# Replacements in a minibinder against a bacterial hydrolase domain protein

The target is bacterial haloacid dehalogenase-like hydrolase domain-containing protein 2.

Target sequence: MKKGILLDIGGVLYEGDSSIKGAKEALCVLRERYTIRFLSNTSRVPPKNLLEKLRNMGFDIYEEELFTALSAAKLFLKSQNAKAYVIGTDEAKNYFDDLDGAMKYVLVCDAYKNFTYDALNEGFRYLESGAGFIATNMNRYFKDIDGLSLDAGGFVKCLEYASDKMAKILGKPNCEFFALALESMGLKKEEVVMVGDDIESDILGAKACWITTVMVKTGKFKEKDLLKGRPDFLIESIADLPKLMEEV

Starting binder sequence: KEEQLRDLYELLAPVRAELGEAASVVNSPAFLKNFSQKEQKAISKIMIKFRDLGEDIKDALDVVFEEIVRQQ

Backbone model:
């Protein structure tokens, strides 16, 4: 019996700046019966920025329902009664200011222009003093307004190389990310479905964690993705999800 | 060429899966907790290589896979 839904945001709820047809209506229906959490690998800025974008599109979403790689890192640190030395943007660093506990971790986020020698070297010194190593993602690069730009992955590897300490990645597709969302819902992995448009991070990631998967044909979906693995269910869009949920 | 690409895909996909599983098991807190920091660093150094090799295999399989699709 399914009691909850994990939803990817991009390509499921919206494409570009436009909501996907029927997405708002589907969410309204689903909220009557299911606990919902919204997932994203964003780590440059706090969840409030993404929440504002979604609300401007007309989605009725609460901050506690939005699970970003940053919020996952914060929940992880709370579970450890710990703080982290954060390599991140100023906004991302400030997001962690309300944590209590000992400085036990180095956290690398999408720090963008805050990836400086001084920031990395201080992180390295914490790692060599015994701090654990966590990161939000290992992406190599991203498409910027003026070309390809470095993402966090190279900087994470820089610290791994220097310290011989492997980073724990807290974003999708790692089971830890899904498990933290499940914990916030008070549900078991058998009681939820994961809905996404990305064969690797959403579908194969959730399947490896024994979570029932629903792939939508919007967003990043390509027919050839089905050769890489099979979602448990395939639907045209989130608009079809309410009907599917009656049958799972 | 297509047949050789499919053979390569079938050969490497299981290797990637095994590398990921090994890294996950060995790098778990439950496995590592009785090792010294020096021992944990030695283990992590190997596991970083396994993870990175698995990602390189994934990248290669993506290239092979796109070529198979393009030839159809």
């Amino acid at each position: 019996m399914k009691k909850g839904i994990l939803l990817d945001i991009g390509g499921v709820l919206y494409e570009g700046d436009s909501s996907i047809k029927g997405a708002k209506e589907a969410l309204c229906v689903l909220r009557e019966r299911y606990t919902i959490r919204f997932l994203s690998n964003t780590s440059r800025v706090p969840p409030k920025n993404l929440l504002e974008k979604l609300r401007n599109m007309g989605f009725d979403i609460y901050e506690e329902e939005l699970f970003t790689a940053l919020s996952a890192a914060k929940l992880f640190l709370k579970s450890q009664n710990a703080k982290a030395y954060v390599i991140g943007t100023d906004e991302a660093k400030n997001y962690f200011d309300d944590l209590d506990g000992a400085m036990k971790y180095v956290l690398v986020c999408d720090a963008y222009k805050n990836f400086t020698y001084d920031a990395l070297n201080e992180g390295f010194r914490y790692l060599e003093s015994g701090a654990g190593f966590i990161a939000t993602n290992m992406n190599r690069y991203f498409k910027d307004i003026d070309g390809l730009s470095l993402d966090a992955g190279g900087f994470v590897k820089c610290l791994e190389y220097a310290s011989d300490k492997m980073a724990k990645i807290l974003g999708k597709p790692n089971c830890e990310f899904f498990a933290l969302a499940l914990e916030s819902m008070g549900l078991k992995k058998e009681e939820v479905v994961m809905v996404g448009d990305d064969i690797e991070s959403d579908i194969l990631g959730a399947k490896a964690c024994w979570i029932t998967t629903v792939m939508v044909k919007t967003g990043k979906f390509k027919e050839k993705d089905l050769l890489k693995g099979r979602p448990d269910f395939l639907i045209e869009s989130i608009a079809d999800l309410p009907k599917l949920m009656e049958e799972v | 060429k297509e047949e050789q690409l499919r053979d390569l895909y079938e050969l490497l996909a299981p290797v990637r899966a095994e590398l990921g599983e090994a890294a996950s098991v060995v790098n778990s807190p439950a496995f590592l907790k009785n090792f010294s920091q020096k021992e944990q660093k030695a283990i992590s150094k190997i596991m970083i290589k396994f993870r990175d090799l698995g990602e390189d295999i994934k990248d290669a399989l993506d290239v092979v896979f796109e070529e198979i699709v393009r030839q159809q």

All structures and outcomes described here are computed predictions, not experimental measurements.

## Gln37→Glu

Replacing Gln37 with Glu in the binder's third helix leaves predicted binding essentially unchanged. The glutamine only grazes target Leu127, Glu128, Gly130 and Lys165, and the glutamate grazes Gly130 alone, so there is probably little to lose. The starting design is kept.

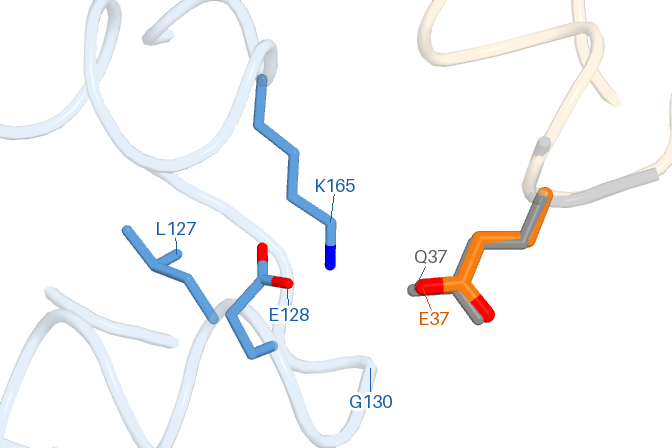
Gln37→Glu, with the old side chain in gray, the new one in orange, and target Leu127, Glu128, Gly130 and Lys165 in blue. Here and below, any dashes link polar atoms that lie close in one sampled model; only those that persist from model to model count as bonds in the text.

## Ile48→Arg and Lys58→Gln

Together, Ile48→Arg and Lys58→Gln in helix 3 give a large predicted loss. Ile48 originally rests against target Glu160 and Met166, and Lys58 against target Glu200. The variant cannot be placed reliably on the target, and neither replacement can be blamed individually.

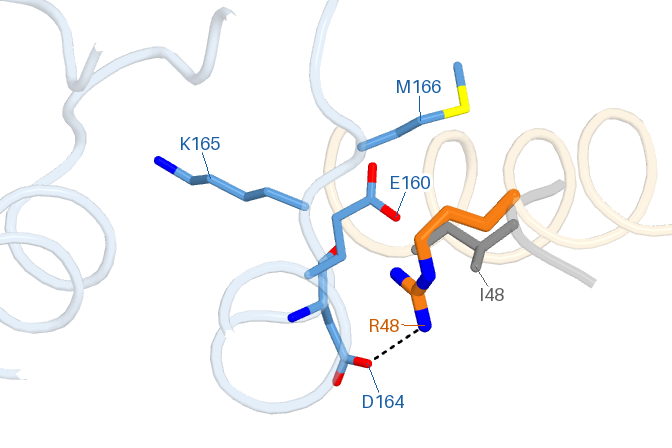
Ile48→Arg with target Glu160, Asp164, Lys165 and Met166.

## Ile48→Arg and Phe65→Tyr

The variant with Ile48→Arg and Phe65→Tyr is expected to be a weaker binder than the starting design. Besides altering position 48, it adds a hydroxyl to a ring late in helix 3 that lies against target Lys224, Leu227 and Lys228. Its own contacts are too uncertain to explain the loss.

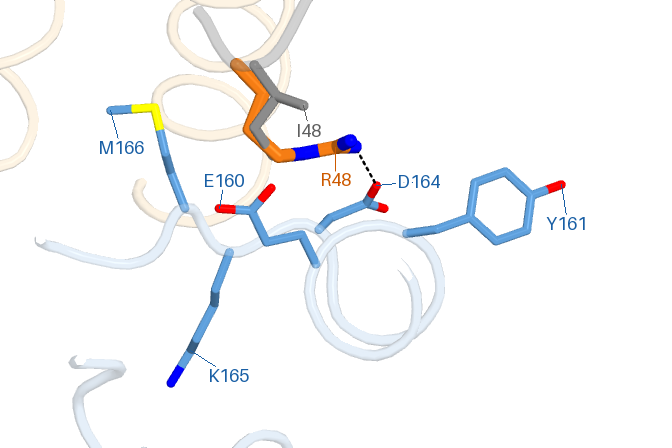
Ile48→Arg with target Glu160, Tyr161, Asp164, Lys165 and Met166.

## Met47→Ile and Phe65→Glu

With Met47→Ile and Phe65→Glu in helix 3, the modelled interaction gets weaker. Met47 only brushes target Met166, whereas Phe65 packs against the target around Leu227. Exchanging that ring for a carboxylate may cost packing, but no dependable structure emerges and the two effects are not separated.

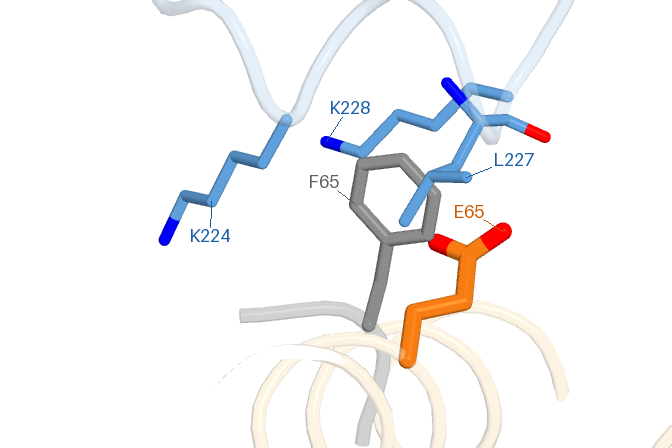
Phe65→Glu with target Lys224, Leu227 and Lys228.

## Lys45→Tyr

Lys45→Tyr, in helix 3, is computed to be unfavorable. The lysine lies against target Asp164, where a flexible, positive side chain plausibly fits better than a bulky neutral ring. Where the tyrosine would sit is uncertain.

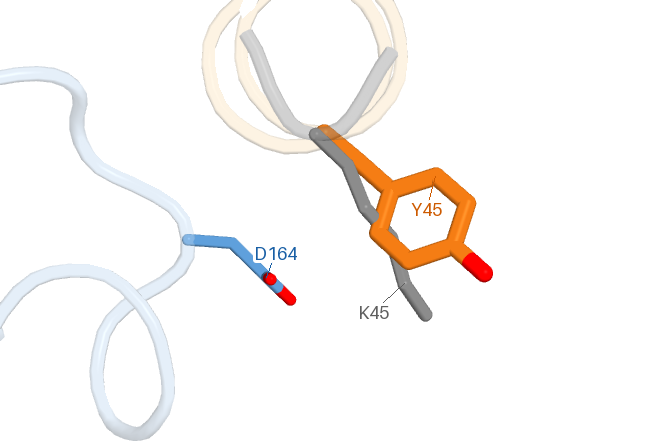
Lys45→Tyr with target Asp164.

## Ser44→Trp and Arg51→Tyr

Combining Ser44→Trp and Arg51→Tyr in helix 3 sharply reduces predicted binding. Ser44 skims target Asp164, Lys165 and Met166, while Arg51 forms a salt bridge with target Glu160 and leans on Met166. Tyrosine cannot keep that charge pair and tryptophan may crowd the surface, though there is no reliable pose to confirm either cause.

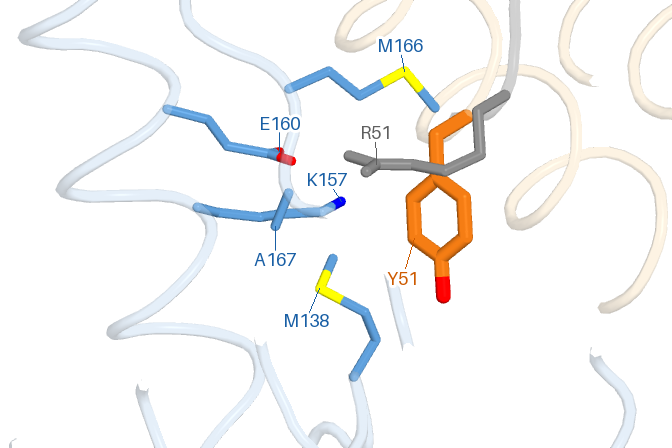
Arg51→Tyr, overlaid on the earlier pose, with target Met138, Lys157, Glu160, Met166 and Ala167.

## Arg51→Glu and Asp59→Leu

Arg51→Glu with Asp59→Leu makes the modelled interaction much weaker. Both helix 3 residues originally form salt bridges, Arg51 with target Glu160 and Asp59 with target Arg140. The new arrangement is unresolved, but neither replacement can preserve its bridge, and Glu51 may repel target Glu160.

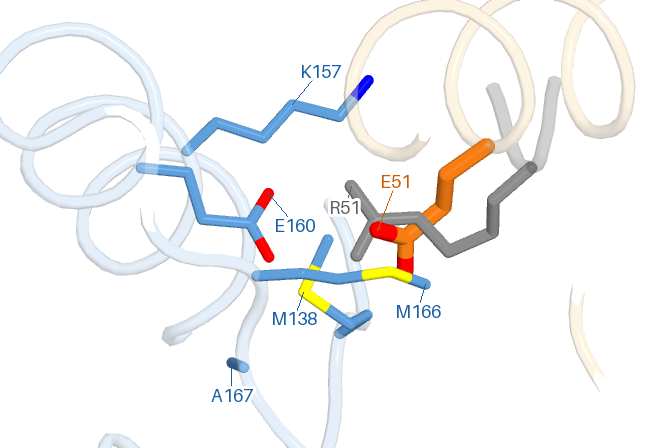
Arg51→Glu, overlaid on the earlier pose, with target Met138, Lys157, Glu160, Met166 and Ala167.

## Phe65→Gln

After Phe65→Gln, predicted binding is about the same. The ring's packing against target Lys224, Leu227 and Lys228 gives way to a hydrogen bond with the Leu227 backbone, which may compensate. The best design so far keeps Phe65.

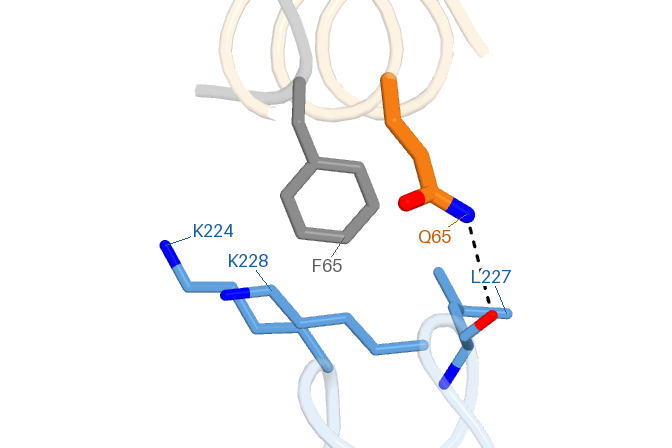
Phe65→Gln with target Lys224, Leu227 and Lys228.

## Arg51→Pro and Glu66→Leu

The pair Arg51→Pro and Glu66→Leu is computed to be highly unfavorable. It removes the charges that pair with target Glu160 and Lys224, respectively, and leaves the binder without a well-defined position. Proline, which lacks a backbone amide hydrogen, may also distort helix 3.

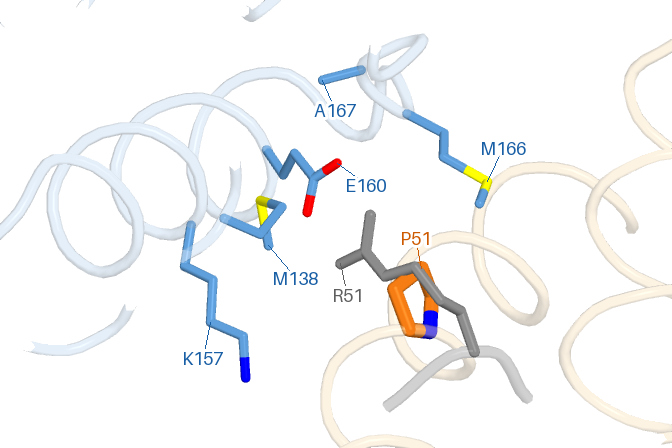
Arg51→Pro, overlaid on the earlier pose, with target Met138, Lys157, Glu160, Met166 and Ala167.

## Gln37→Tyr

Gln37→Tyr brings no clear predicted gain or loss. Tyrosine settles against target Lys165, which glutamine only brushes, but the added packing appears to count for little. The replacement is not carried forward.

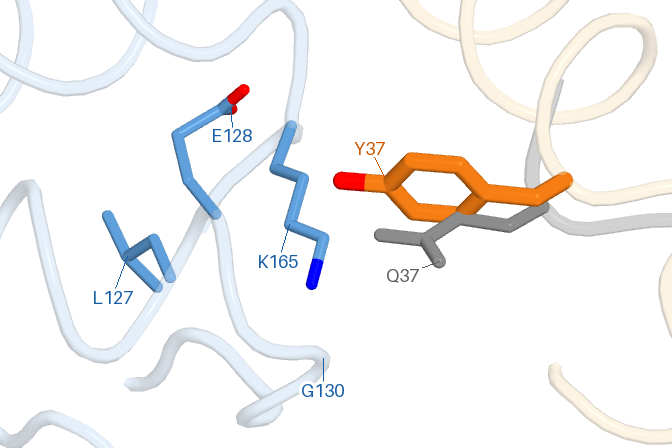
Gln37→Tyr with target Leu127, Glu128, Gly130 and Lys165.

## Arg51→Leu

Arg51→Leu alone greatly reduces predicted binding. Leucine could in principle pack against target Met166, but it cannot form arginine's salt bridge with target Glu160, and no trustworthy pose is found. Every variant lacking Arg51 shows a predicted loss, suggesting that its charge and reach matter.

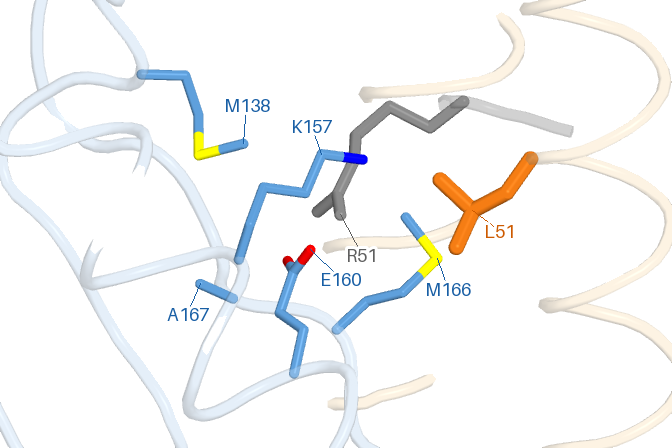
Arg51→Leu with target Met138, Lys157, Glu160, Met166 and Ala167.

## Ile48→Arg

Ile48→Arg alone greatly improves predicted binding, and this variant becomes the best design so far. Arginine retains isoleucine's packing against target Glu160 and Met166, adds packing and a salt bridge with Asp164, and hydrogen bonds to the Lys165 backbone. Its aliphatic stem and positive tip seem well matched to this partly nonpolar, partly acidic patch.

The binder also shifts. In helix 1, Glu2 and Arg6 reach target Leu227, and Arg6 hydrogen bonds to the backbone of target Leu226. Binder Arg16, Asn27 and Lys45 lose their respective contacts with target Glu200, Met166 and Asp164. The earlier losses with Arg48 therefore appear to stem from Lys58→Gln and Phe65→Tyr, alone or in combination with it.

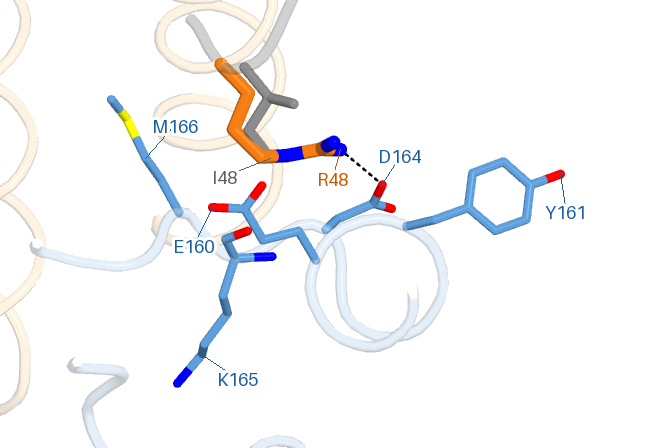
Ile48→Arg with target Glu160, Tyr161, Asp164, Lys165 and Met166.

## Phe65→His

Introduced into the Arg48 design, Phe65→His causes a large predicted loss. The smaller, more polar ring may cover target Lys224, Leu227 and Lys228 less well, but its placement is uncertain. Polarity alone is an incomplete explanation, since glutamine is tolerated here in the starting design.

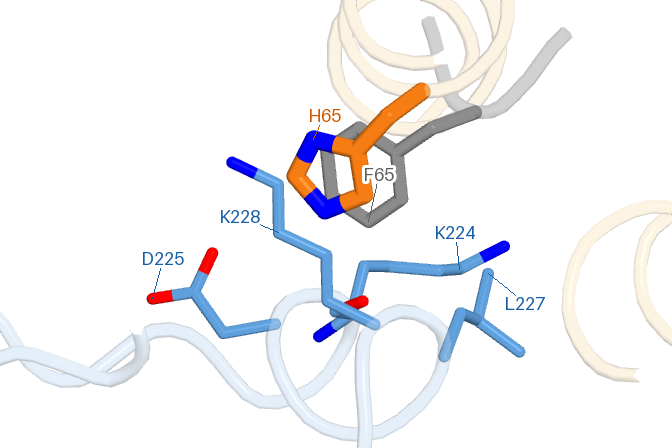
Phe65→His with target Lys224, Asp225, Leu227 and Lys228.

## Lys38→Glu and Ile68→Val

With Lys38→Glu and Ile68→Val, near opposite ends of helix 3, the variant is expected to be a far weaker binder. Lys38 has no persistent partner on the target, and Ile68 only just reaches target Leu227. These contacts do not explain the result, and the variant yields no reliable complex.

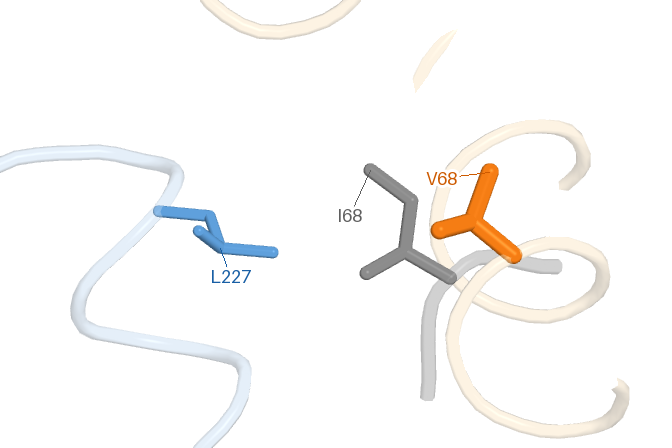
Ile68→Val with target Leu227.

## Pro14→Leu and Met47→Phe

Pro14→Leu in helix 1 and Met47→Phe in helix 3 strengthen the modelled interaction, and both join Arg48 in the best design so far. Leu14 rests on target Ala208 as proline does, while Phe47 packs against target Met166, which methionine only grazes.

Binder Glu10 and Ala17 gain packing against target Leu204 and Ala208, respectively, and binder Arg51 is no longer close to the like charge of target Lys157. Binder Gln40 loses a hydrogen bond to target Lys165, and binder Asp62 a salt bridge to target Lys228. Fuller nonpolar packing or a more regular helix could explain the gain, but neither replacement is tested alone.

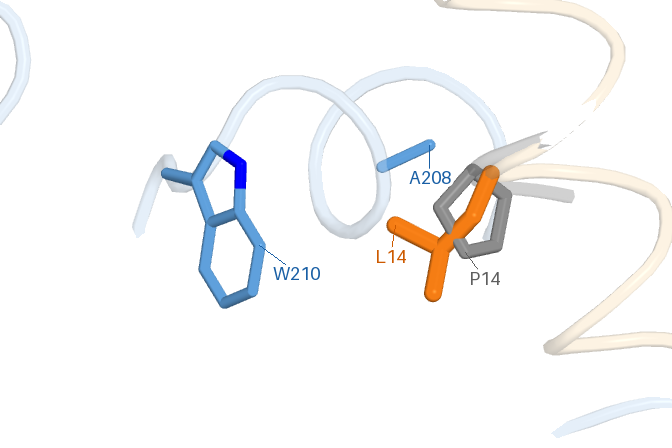
Pro14→Leu with target Ala208 and Trp210.

## Arg16→Trp and Phe65→His

Pairing Arg16→Trp with Phe65→His is computed to be strongly unfavorable. Neither residue at position 16, in helix 1, holds a steady target contact. His65 still lies against target Lys224, Leu227 and Lys228 and adds a hydrogen bond to the Lys224 backbone. Binder Asp62 regains its bridge to target Lys228, while binder Leu32 leaves target Tyr105. These changes hardly account for so large a loss, though it echoes the earlier His65 result.

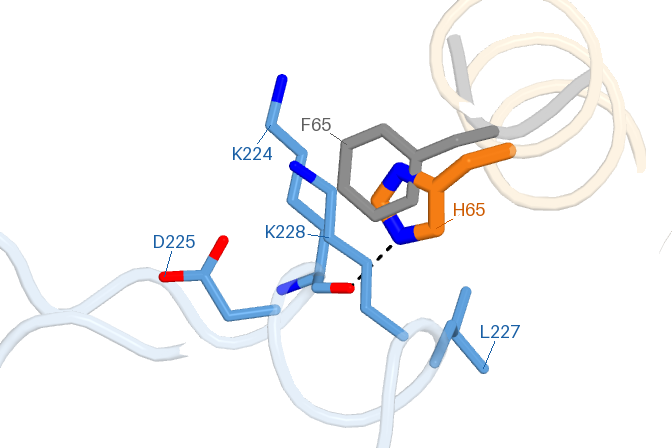
Phe65→His with target Lys224, Asp225, Leu227 and Lys228.

## Arg48→Trp

With Arg48→Trp, predicted binding is greatly reduced. Arginine bridges to target Asp164 and hydrogen bonds to the Lys165 backbone while lying across Glu160 and Met166. A rigid, neutral indole probably cannot reproduce this combination, although its contacts remain undetermined. Arg48 stays.

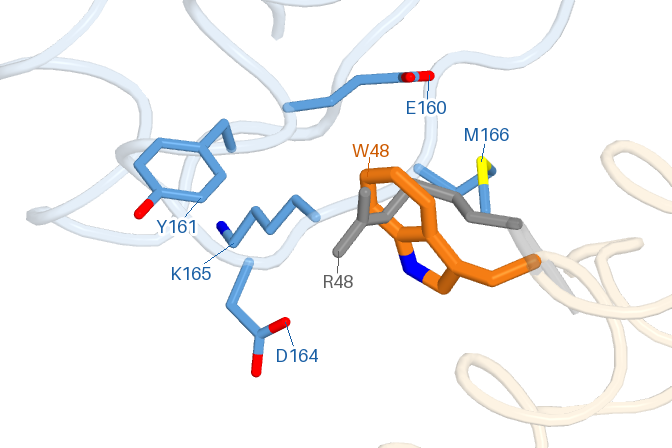
Arg48→Trp with target Glu160, Tyr161, Asp164, Lys165 and Met166.

## Ile46→Ala and Gln72→Arg

Ile46→Ala in helix 3 and Gln72→Arg at the binder's C terminus leave predicted binding roughly unchanged. Position 46 makes no lasting target contact either way, and position 72 trades a light touch on target Lys224 for packing against Leu227. Binder Ala17 and Asn27 lose packing against target Ala208 and Lys168, respectively, while binder Asp62 moves clear of the like charge of target Glu200. These effects may cancel, and neither replacement is kept.

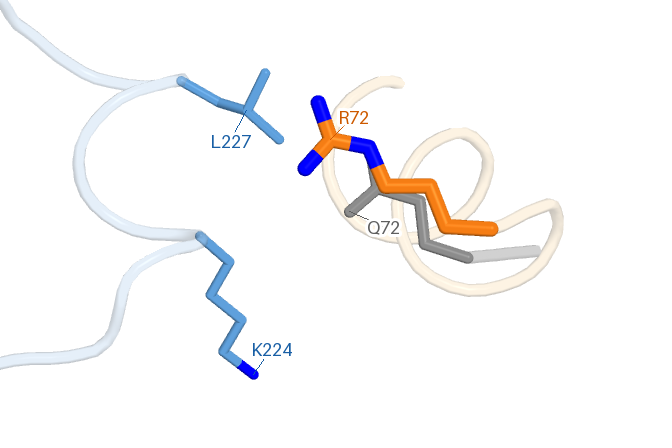
Gln72→Arg with target Lys224 and Leu227.

## The final design and what the predictions favor

The best design overall carries Pro14→Leu, Met47→Phe and Ile48→Arg, and is expected to be a much stronger binder than the starting design.

Final binder sequence: KEEQLRDLYELLALVRAELGEAASVVNSPAFLKNFSQKEQKAISKIFRKFRDLGEDIKDALDVVFEEIVRQQ

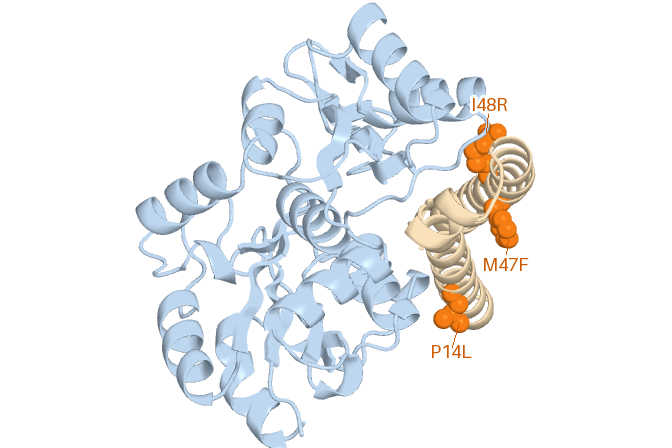
The final complex, with the target in pale blue, the binder in pale orange, and side chains that differ from the start as orange spheres.

The predictions favor long, positive side chains on helix 3 facing the target's acidic residues, above all binder Arg48 at target Asp164 and binder Arg51 at target Glu160. Both also pack against target Met166. Nonpolar Phe47 and Leu14 are favored as a pair, meeting target Met166 and Ala208.

Further along helix 3, Phe65 covers target Lys224, Leu227 and Lys228, and no variant altering it gives a predicted gain. Binder Lys41, Asp52 and Lys58 add modelled salt bridges to target Glu128, Lys157 and Glu200, respectively, though their separate contributions are untested. Helix 1 extends the interface over target Leu204, Ala208 and Leu227.

The predictions argue against neutral or acidic residues at binder position 51, tryptophan at 48, histidine at 65 and, in the starting design, tyrosine at 45. They favor side chains that supply packing and complementary charge together, whereas extra packing at position 37 brings no computed benefit.